Reading a nanobody interface on an SRPBCC family protein

The starting design is a nanobody set against an arginine-rich patch of loop and strand on an SRPBCC family protein from Microbacteriaceae. Every structure and outcome here is a computed estimate, and none has been measured.

Target: MHTAERRIAVSPAVVVRVLSDARSLAAWNPALGPIRPADARVVVGRPYRTVIRGFLPAVVTFTRVDETAVEYRLEGAGAQETGRWLIDRTADGASVVTHAFEHAGALLVVFRRAFVLVADWRLERLDHEARALVA

Starting nanobody: QVQLVESGGGLVQPGGSLRLSCAASGFTFSDYEMNWYRQVPGQGLEWVTSIDPDGTLYYADSVKGRFTVSRDNPKSTVSLQMNSLKPEDTGVYYCMAENEDDDDDKHWGQGTQVTVSS

A model of the two together, with the target as the first chain:
């Protein structure tokens, strides 16, 4: 399991808006290609199709979307990522976001070390995108 | 004017079947993904099934193996065959047409009631 935490100087509602906008997922998570269907707010249980690293077909399914959590499953080529974004509001109205994810499937388990910094990297890009949305 | 009209809803006993139909007009039907959603009182809209322009089918886990979606492009219709119906399938079923690339290009029908009850 990989996990990281970051303070992001926007409200939880803004964080959720970025995390749940299928149109923009590829913009801040460059491992993903364009998402179809391009919903402005993802629907829980609906499959969202993408291509990982330009060649590996994959499907994202969101299992929870609210101001305290966004949870998802990413599946492709016999491998799975299950992840979550936990969103806590600070006293000054900003967010503390915890990102955690796990992999299943023989290929992803073998490359576990390659993912050590990915949670921090995703949080940094989410922070940039969320602050750009409100600027 | 885009128009979607659902029909075929009704009251059915558990284990029964219904076939819903959605008649579409006012857009190039063959270019659109067609969707079925349902609304259970006290809950939000739940996505049920989709059929894309190429005929690829998608189903929610709760309906796989029981429901079959199909489209007839010459007649501009999408259909939902619902078999082995359960009380939890009760709700208002909505047809929705969309262009997968444009969230603003979504069109909804008025809905048809499905009630599964003894």
């Amino acid at each position: 399991m990989h996990t990281a935490e970051r303070r992001i100087a926007v409200s939880p509602a803004v964080v959720v808006r970025v995390l749940s906008d299928a149109r923009s997922l590829a913009a801040w998570n460059p491992a993903l290609g364009p998402i179809r269907p391009a919903d402005a707010r993802v629907v829980v249980g609906r499959p969202y199709r993408t291509v990982i690293r330009g060649f590996l077909p994959a499907v994202v399914t969101f299992t929870r979307v609210d101001e305290t959590a966004v949870e998802y499953r990413l599946e492709g080529a016999g491998a799975q990522e299950t992840g979550r974004w936990l969103i806590d509001r600070t006293a000054d109205g900003a967010s503390v976001v915890t990102h955690a994810f796990e992999h299943a499937g023989a290929l992803l388990v073998v490359f576990r070390r390659a993912f050590v910094l990915v949670a921090d990297w995703r949080l940094e890009r989410l922070d940039h995108e969320a602050r750009a949305l409100v600027a | 004017q885009v128009q979607l009209v659902e029909s075929g809803g009704g009251l059915v006993q558990p284990g029964g079947s219904l076939r819903l139909s959605c008649a579409a007009s006012g857009f190039t039907f063959s270019d659109y993904e067609m969707n079925w959603y349902r609304q259970v009182p006290g809950q939000g809209l739940e996505w049920v099934t989709s059929i894309d322009p190429d005929g690829t089918l998608y189903y929610a886990d709760s309906v796989k193996g029981r429901f079959t979606v199909s489209r007839d492009n010459p007649k501009s219709t999408v259909s939902l065959q619902m078999n082995s119906l359960k009380p939890e399938d009760t709700g208002v079923y909505y047809c929705m047409a969309e262009n997968e690339d444009d969230d603003d290009d979504k069109h909804w029908g008025q809905g048809t009631q499905v009630t599964v009850s003894s």

Numbering is sequential along each chain, not an antibody scheme. Binder Glu33, Asn35, Tyr37, Trp47 and Glu98 surround target Arg46, while binder Tyr58 lies against target Pro47 and Arg49. The binder's acidic CDR3 follows the target loop from Arg36 to Ala40. Each candidate carries substitutions in the binder and is compared with the baseline, the best design so far.

Is p.Ser50Arg/p.Lys106Leu predicted to be beneficial, detrimental or neutral? Strongly detrimental, with no reliable pose. Ser50 only grazes target Arg46, so arginine there may bring like charges together. Leucine also cannot keep Lys106's salt bridge to target Asp39.

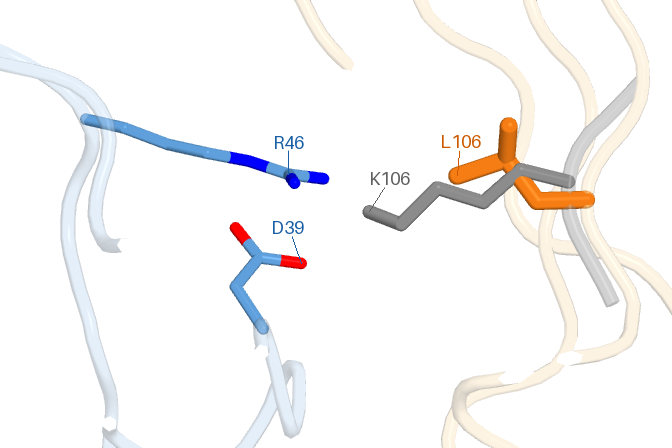
p.Lys106Leu on the earlier pose near target Asp39 and Arg46, with the old side chain gray, the new orange and target residues blue. In every panel, a dashed line is a polar contact in that particular model; only those that persist from model to model count as bonds in the text.

Can p.Tyr58Ser/p.Asp103Tyr be expected to help engage the target? No, it is very harmful, and no convincing pose emerges. Serine lacks the ring that covers target Pro47 and Arg49, and tyrosine may be too bulky where Asp103 hydrogen-bonds to the backbone of target Ala40.

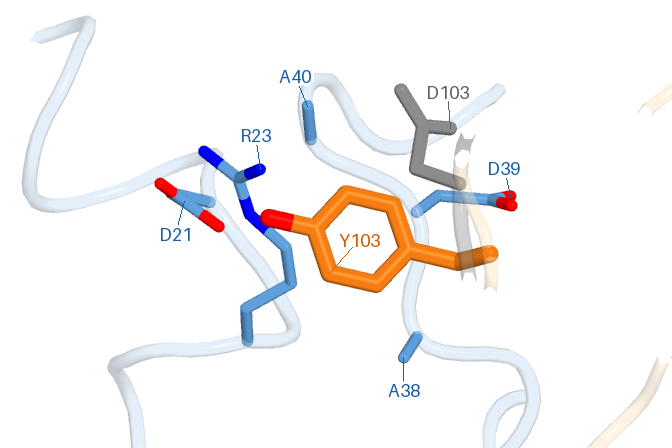
p.Asp103Tyr on the earlier pose, near target Ala38, Asp39 and Ala40.

Does p.Tyr58Leu/p.Glu100Asp hold the target more firmly than the baseline in the model? No, far less firmly, and its placement is uncertain. Leucine cannot supply Tyr58's hydrogen bond to target Arg49, and aspartate may fall short of Glu100's salt bridge to the same arginine.

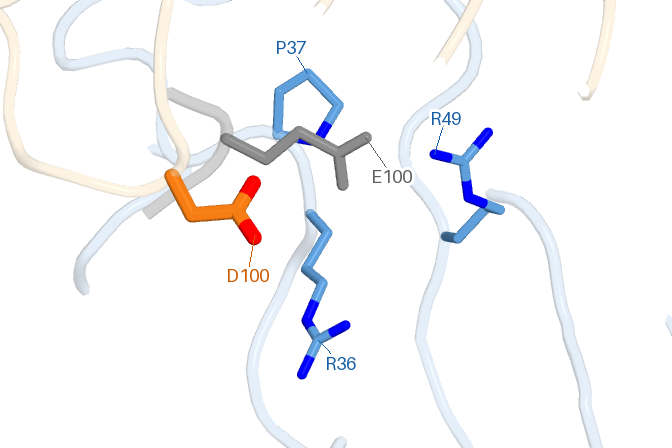
p.Glu100Asp with target Arg36, Pro37 and Arg49.

Which predicted label fits p.Asp52Gln/p.Tyr58Trp: beneficial, detrimental or neutral? Beneficial, and it becomes the baseline. Trp58 gives up tyrosine's hydrogen bond but still covers target Pro47 and Arg49 and now reaches Val59. Gln52 brushes target Arg49, where Asp52 had no steady partner. The broader ring plausibly helps, though the two substitutions are not separated.

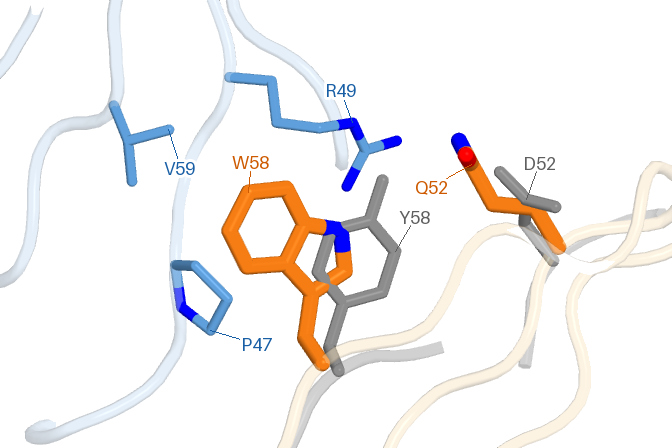
p.Tyr58Trp and p.Asp52Gln with target Pro47, Arg49 and Val59.

Should p.Gln52Asp/p.Glu100Gln/p.Asp103Trp benefit predicted binding? No, it is severely detrimental and yields no dependable pose. Gln100 removes the charge that pairs with target Arg49, while Trp103 may crowd target Asp39 and Ala40. The return to Asp52 further blurs the cause.

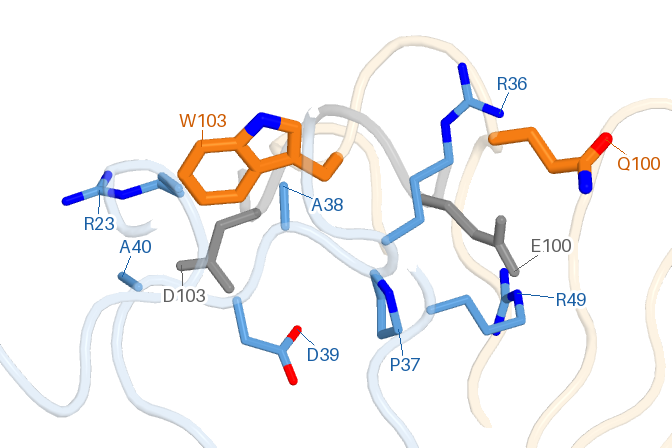
p.Asp103Trp and p.Glu100Gln on the earlier pose, near target Arg36 to Ala40 and Arg49.

Is the target expected to be bound more firmly with p.Glu98Asp/p.Asp101Leu/p.Lys106Tyr? No, much less firmly, with no settled pose. The original residues form salt bridges to target Arg46, Arg36 and Asp39, respectively. Shortening the first and removing the charge from the others probably undermines CDR3's grip.

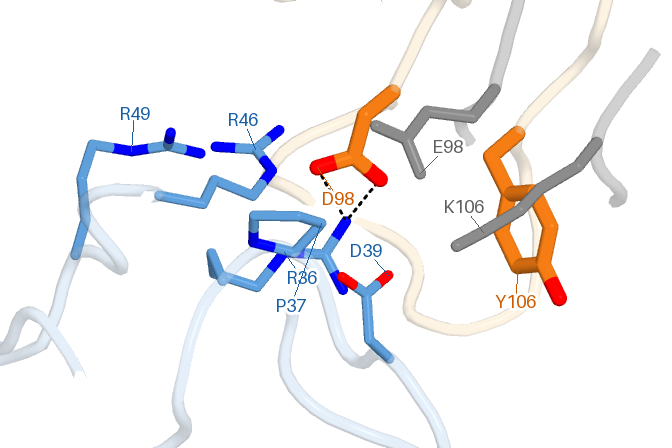
p.Glu98Asp and p.Lys106Tyr with target Asp39 and Arg46.

Would the model call p.Glu33Asp/p.Pro53Glu/p.Glu100Ala beneficial, detrimental or neutral? Beneficial, and all three substitutions enter the baseline. Ala100 loses the salt bridge to target Arg49 but keeps its packing on Arg36 and Pro37 and its backbone hydrogen bond with Ala38. Position 33 switches its salt bridge from target Arg46 to Arg49, which binder Gln52 now also packs against and hydrogen-bonds. Position 53 has no steady partner before or after. Arg49 thus seems well served without an acid at 100.

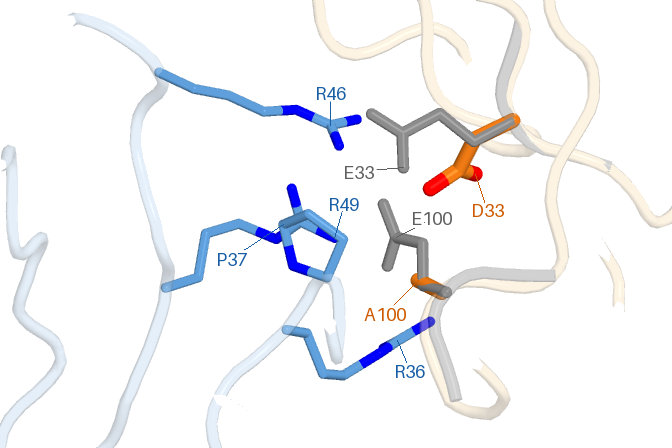
p.Glu100Ala and p.Glu33Asp with target Arg36, Pro37, Arg46 and Arg49.

Can p.Trp58Ser/p.Asp101Thr/p.Asp102Arg be regarded as a predicted gain? No, it is detrimental. Ser58 hydrogen-bonds to target Arg49 but loses the ring's packing, Thr101 gives up the salt bridge to target Arg36, and position 102 still only skims target Ala38. Binder Asp33 and Gln52 release Arg49, while Asp33 and Glu53 pair with Arg36, apparently without making up the loss.

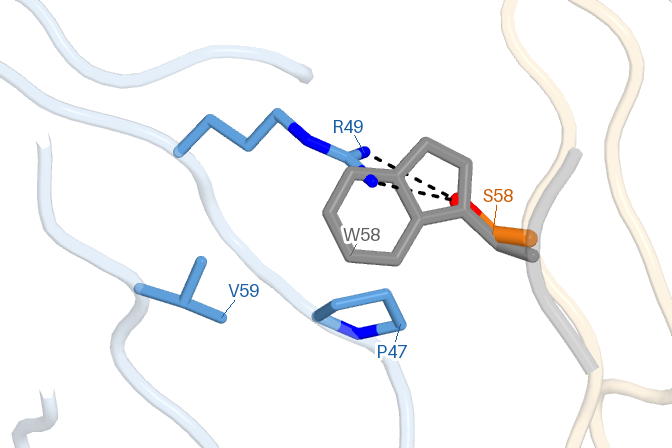
p.Trp58Ser with target Pro47, Arg49 and Val59.

Does p.Ala100Gly/p.Asp102Gln/p.Lys106Asn tighten the modelled hold? No, it is about as firm, so the baseline stays. The pose shifts: Gly100 loses the backbone bond to target Ala38, and binder Glu98 leaves target Arg46. In exchange, Gln102 bonds to the backbone of target Arg23 and binder Ser50 bonds to Arg46. Asn106 replaces the salt bridge to target Asp39 with a hydrogen bond. Gains and losses appear to cancel.

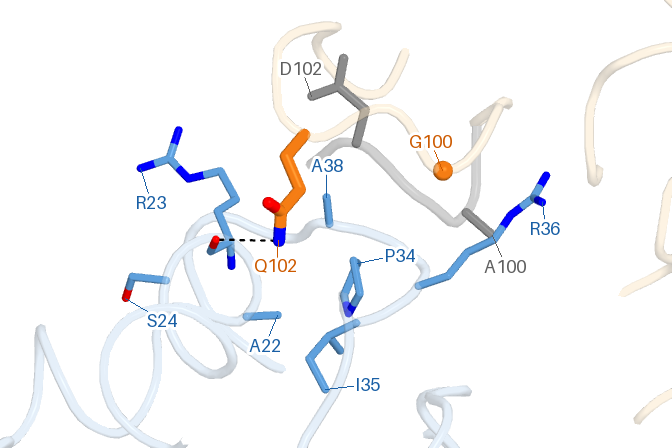
p.Asp102Gln and p.Ala100Gly near target Arg23, Arg36 and Ala38, with the old binder laid onto the new pose.

Beneficial, detrimental or neutral: what is predicted for p.Asp33Ser/p.Asp101Tyr/p.Lys106Ile? Heavily detrimental, with no trustworthy pose. The substitutions remove the charges that pair with target Arg49, Arg36 and Asp39, and losing them together may be too much.

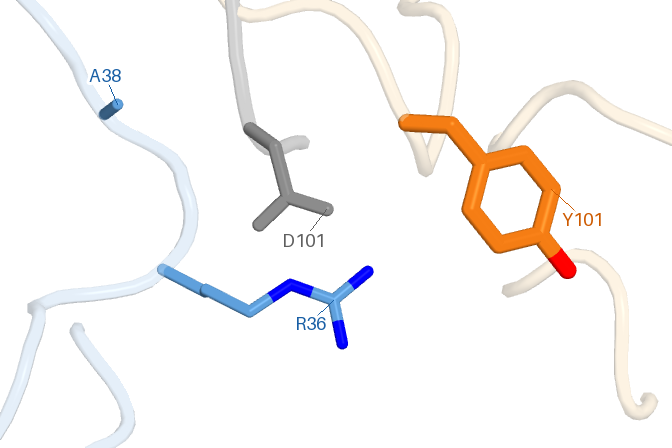
p.Asp101Tyr on the earlier pose, near target Arg36 and Ala38.

Is p.Asp33Trp/p.Asp102Val expected to improve engagement? No, it makes little difference and is not kept. Trp33 trades the salt bridge with target Arg49 for packing on Arg36 and Pro37, and binder Glu53 picks up a salt bridge to Arg36. Val102, like the aspartate, hardly meets target Ala38. Position 33 can apparently do without its charge when other contacts compensate.

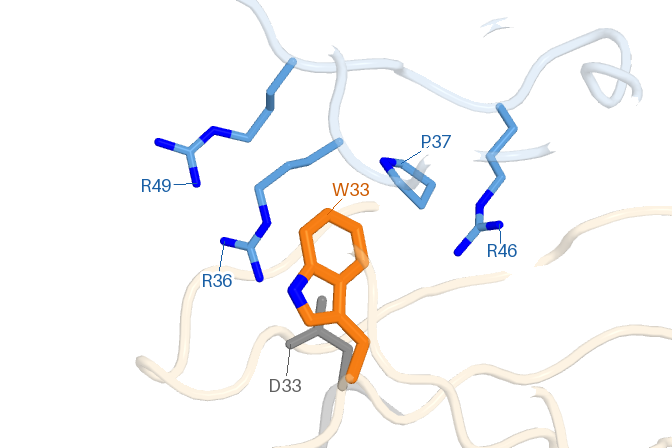
p.Asp33Trp with target Arg36, Pro37, Arg46 and Arg49.

Would p.Asp101Arg/p.Asp102Asn/p.Asp103Glu bind more firmly in the prediction? No, less firmly. Arg101 loses contact with target Arg36, as expected of like charges, and Asn102 has no steady partner. The longer Glu103 leaves target Ala40 for a salt bridge with Arg23. Binder Ala100 also loses its backbone bond, suggesting that CDR3 loosens from the target loop.

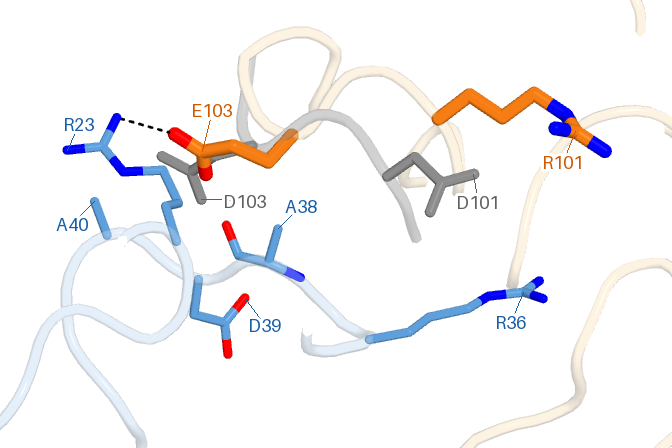
p.Asp103Glu and p.Asp101Arg with target Arg23, Arg36 and Ala38 to Ala40.

Is the computed effect of p.Asn35Tyr/p.Met96Trp/p.Ala100Asp beneficial, detrimental or neutral? Detrimental by a wide margin, and no clear pose results. Asn35 hydrogen-bonds to target Arg46 and Met96 sits just beside that arginine, so two large rings may crowd it out. Asp100 adds charge where alanine lies against target Pro37, but its share is unknown.

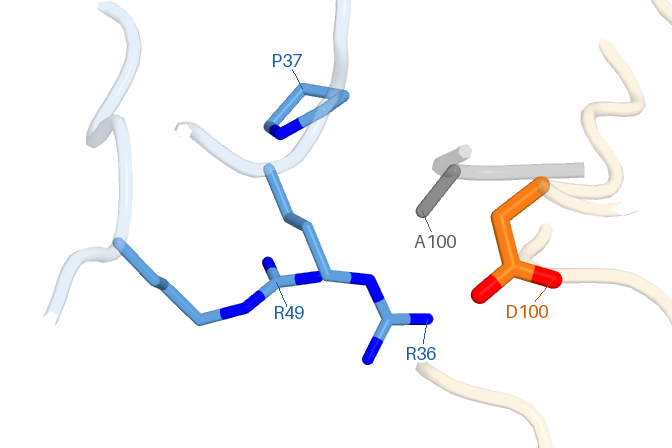
p.Ala100Asp on the earlier pose, near target Arg36, Pro37 and Arg49.

Can p.Ala100Arg/p.Asp101Ser/p.Asp103Pro count as a modelled benefit? No, it is a large setback. Arg100 merely grazes target Arg36, which may repel it, and loses the backbone bond to Ala38. Ser101 drops the salt bridge to Arg36, while Pro103 rests on target Ala38 without aspartate's hydrogen bond to Ala40.

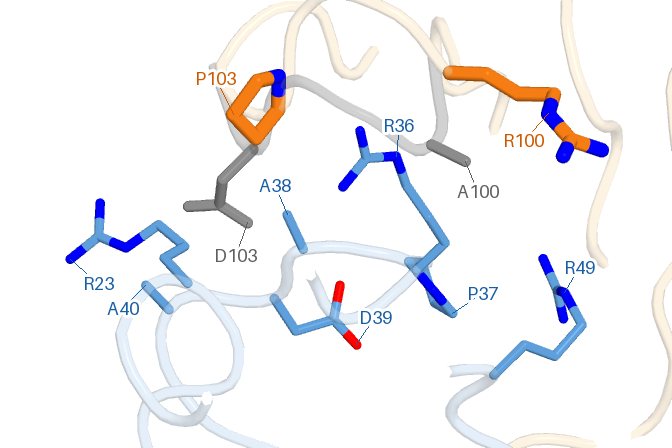
p.Asp103Pro and p.Ala100Arg along target Arg36 to Ala40.

Does p.Asp33Leu/p.Asp103Thr give a firmer predicted grip? No, a far weaker one, without a credible pose. Leucine cannot pair with target Arg49, and threonine may not reproduce Asp103's bond to the backbone of target Ala40. Since tryptophan is tolerated at 33, suspicion leans toward 103, though neither substitution is tested alone.

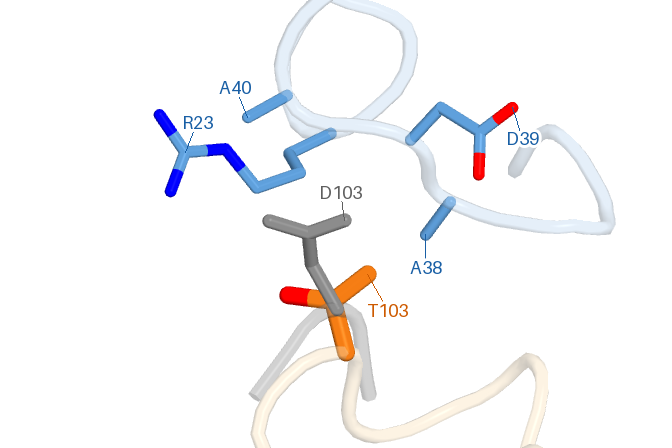
p.Asp103Thr with target Arg23, Ala38, Asp39 and Ala40.

How does the model rate p.Gln52Ser/p.Trp58Leu/p.Met96Arg: beneficial, detrimental or neutral? Sharply detrimental. Ser52 loses target Arg49, and Leu58 keeps only a faint touch on target Pro47. Arg96 gains a salt bridge to target Asp39, but the pose shifts and binder Ala100 loses its backbone bond. The new charge pair seems a poor exchange.

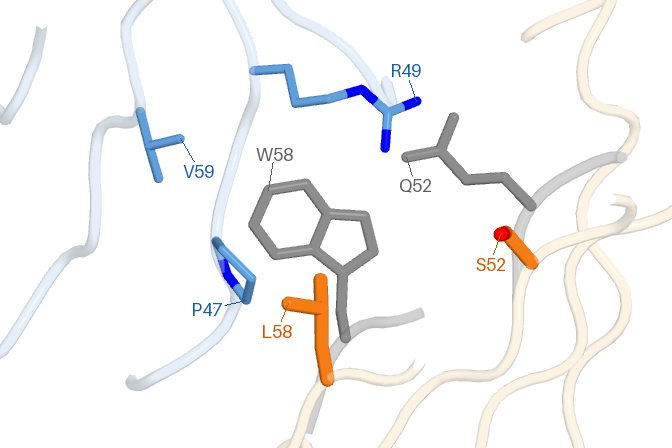
p.Trp58Leu and p.Gln52Ser with target Pro47, Arg49 and Val59.

Might p.Glu98Gly/p.Asp101Gln benefit computed binding? No, it is highly detrimental, and the binder cannot be placed with confidence. Both substitutions remove acids that pair with arginines, Glu98 with target Arg46 and Asp101 with target Arg36. Glycine may also make CDR3 floppier.

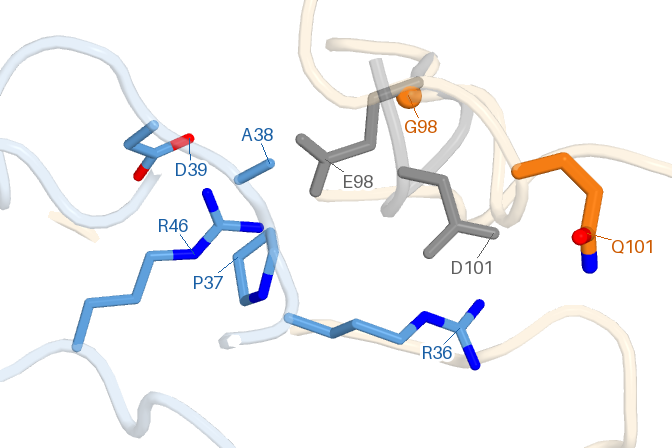
p.Asp101Gln and p.Glu98Gly on the earlier pose, near target Arg36, Asp39 and Arg46.

Is p.Gln52Asp/p.Trp58Tyr predicted to bind more firmly than the baseline? No, less firmly. Tyr58 regains its hydrogen bond to target Arg49 but no longer reaches Val59, and Asp52 only brushes the arginine that Gln52 holds. This reversal supports the glutamine and tryptophan as a pair.

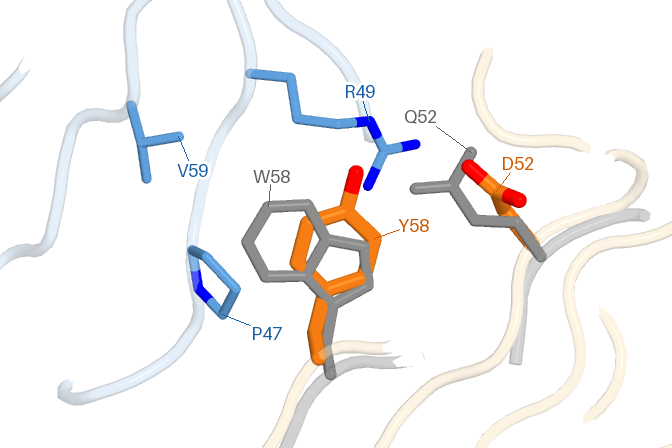
p.Trp58Tyr and p.Gln52Asp with target Pro47, Arg49 and Val59.

The best design overall is therefore p.Glu33Asp/p.Asp52Gln/p.Pro53Glu/p.Tyr58Trp/p.Glu100Ala. It is predicted to bind far better than the start, with moderate confidence in its interface.

Final nanobody: QVQLVESGGGLVQPGGSLRLSCAASGFTFSDYDMNWYRQVPGQGLEWVTSIQEDGTLWYADSVKGRFTVSRDNPKSTVSLQMNSLKPEDTGVYYCMAENADDDDDKHWGQGTQVTVSS

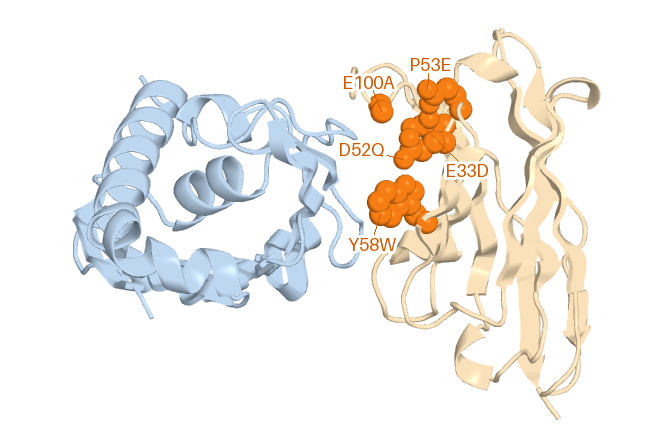
The final complex, with the target pale blue, the binder pale orange and side chains that differ from the start as orange spheres.

The predictions favor a binder that gives the target's arginines acidic and hydrogen-bonding partners: Asp33 and Gln52 for target Arg49, Asp101 for target Arg36, and Asn35, Tyr37 and Glu98 for target Arg46, with binder Trp47 packed alongside. They favor a broad aromatic at 58 over target Pro47, Arg49 and Val59, and a small residue at 100 whose backbone can meet target Ala38. Asp103 suits the backbone of target Ala40, and target Asp39 appears to want lysine or another polar donor at 106. Positions 33 and 102 allow some variety.

With the caution that substitutions always come in groups here, the predictions argue against arginines facing the target's own, bulky rings at 35 and 96, serine or leucine at 58, hydrophobic residues at 106, and replacing Asp101 or Asp103.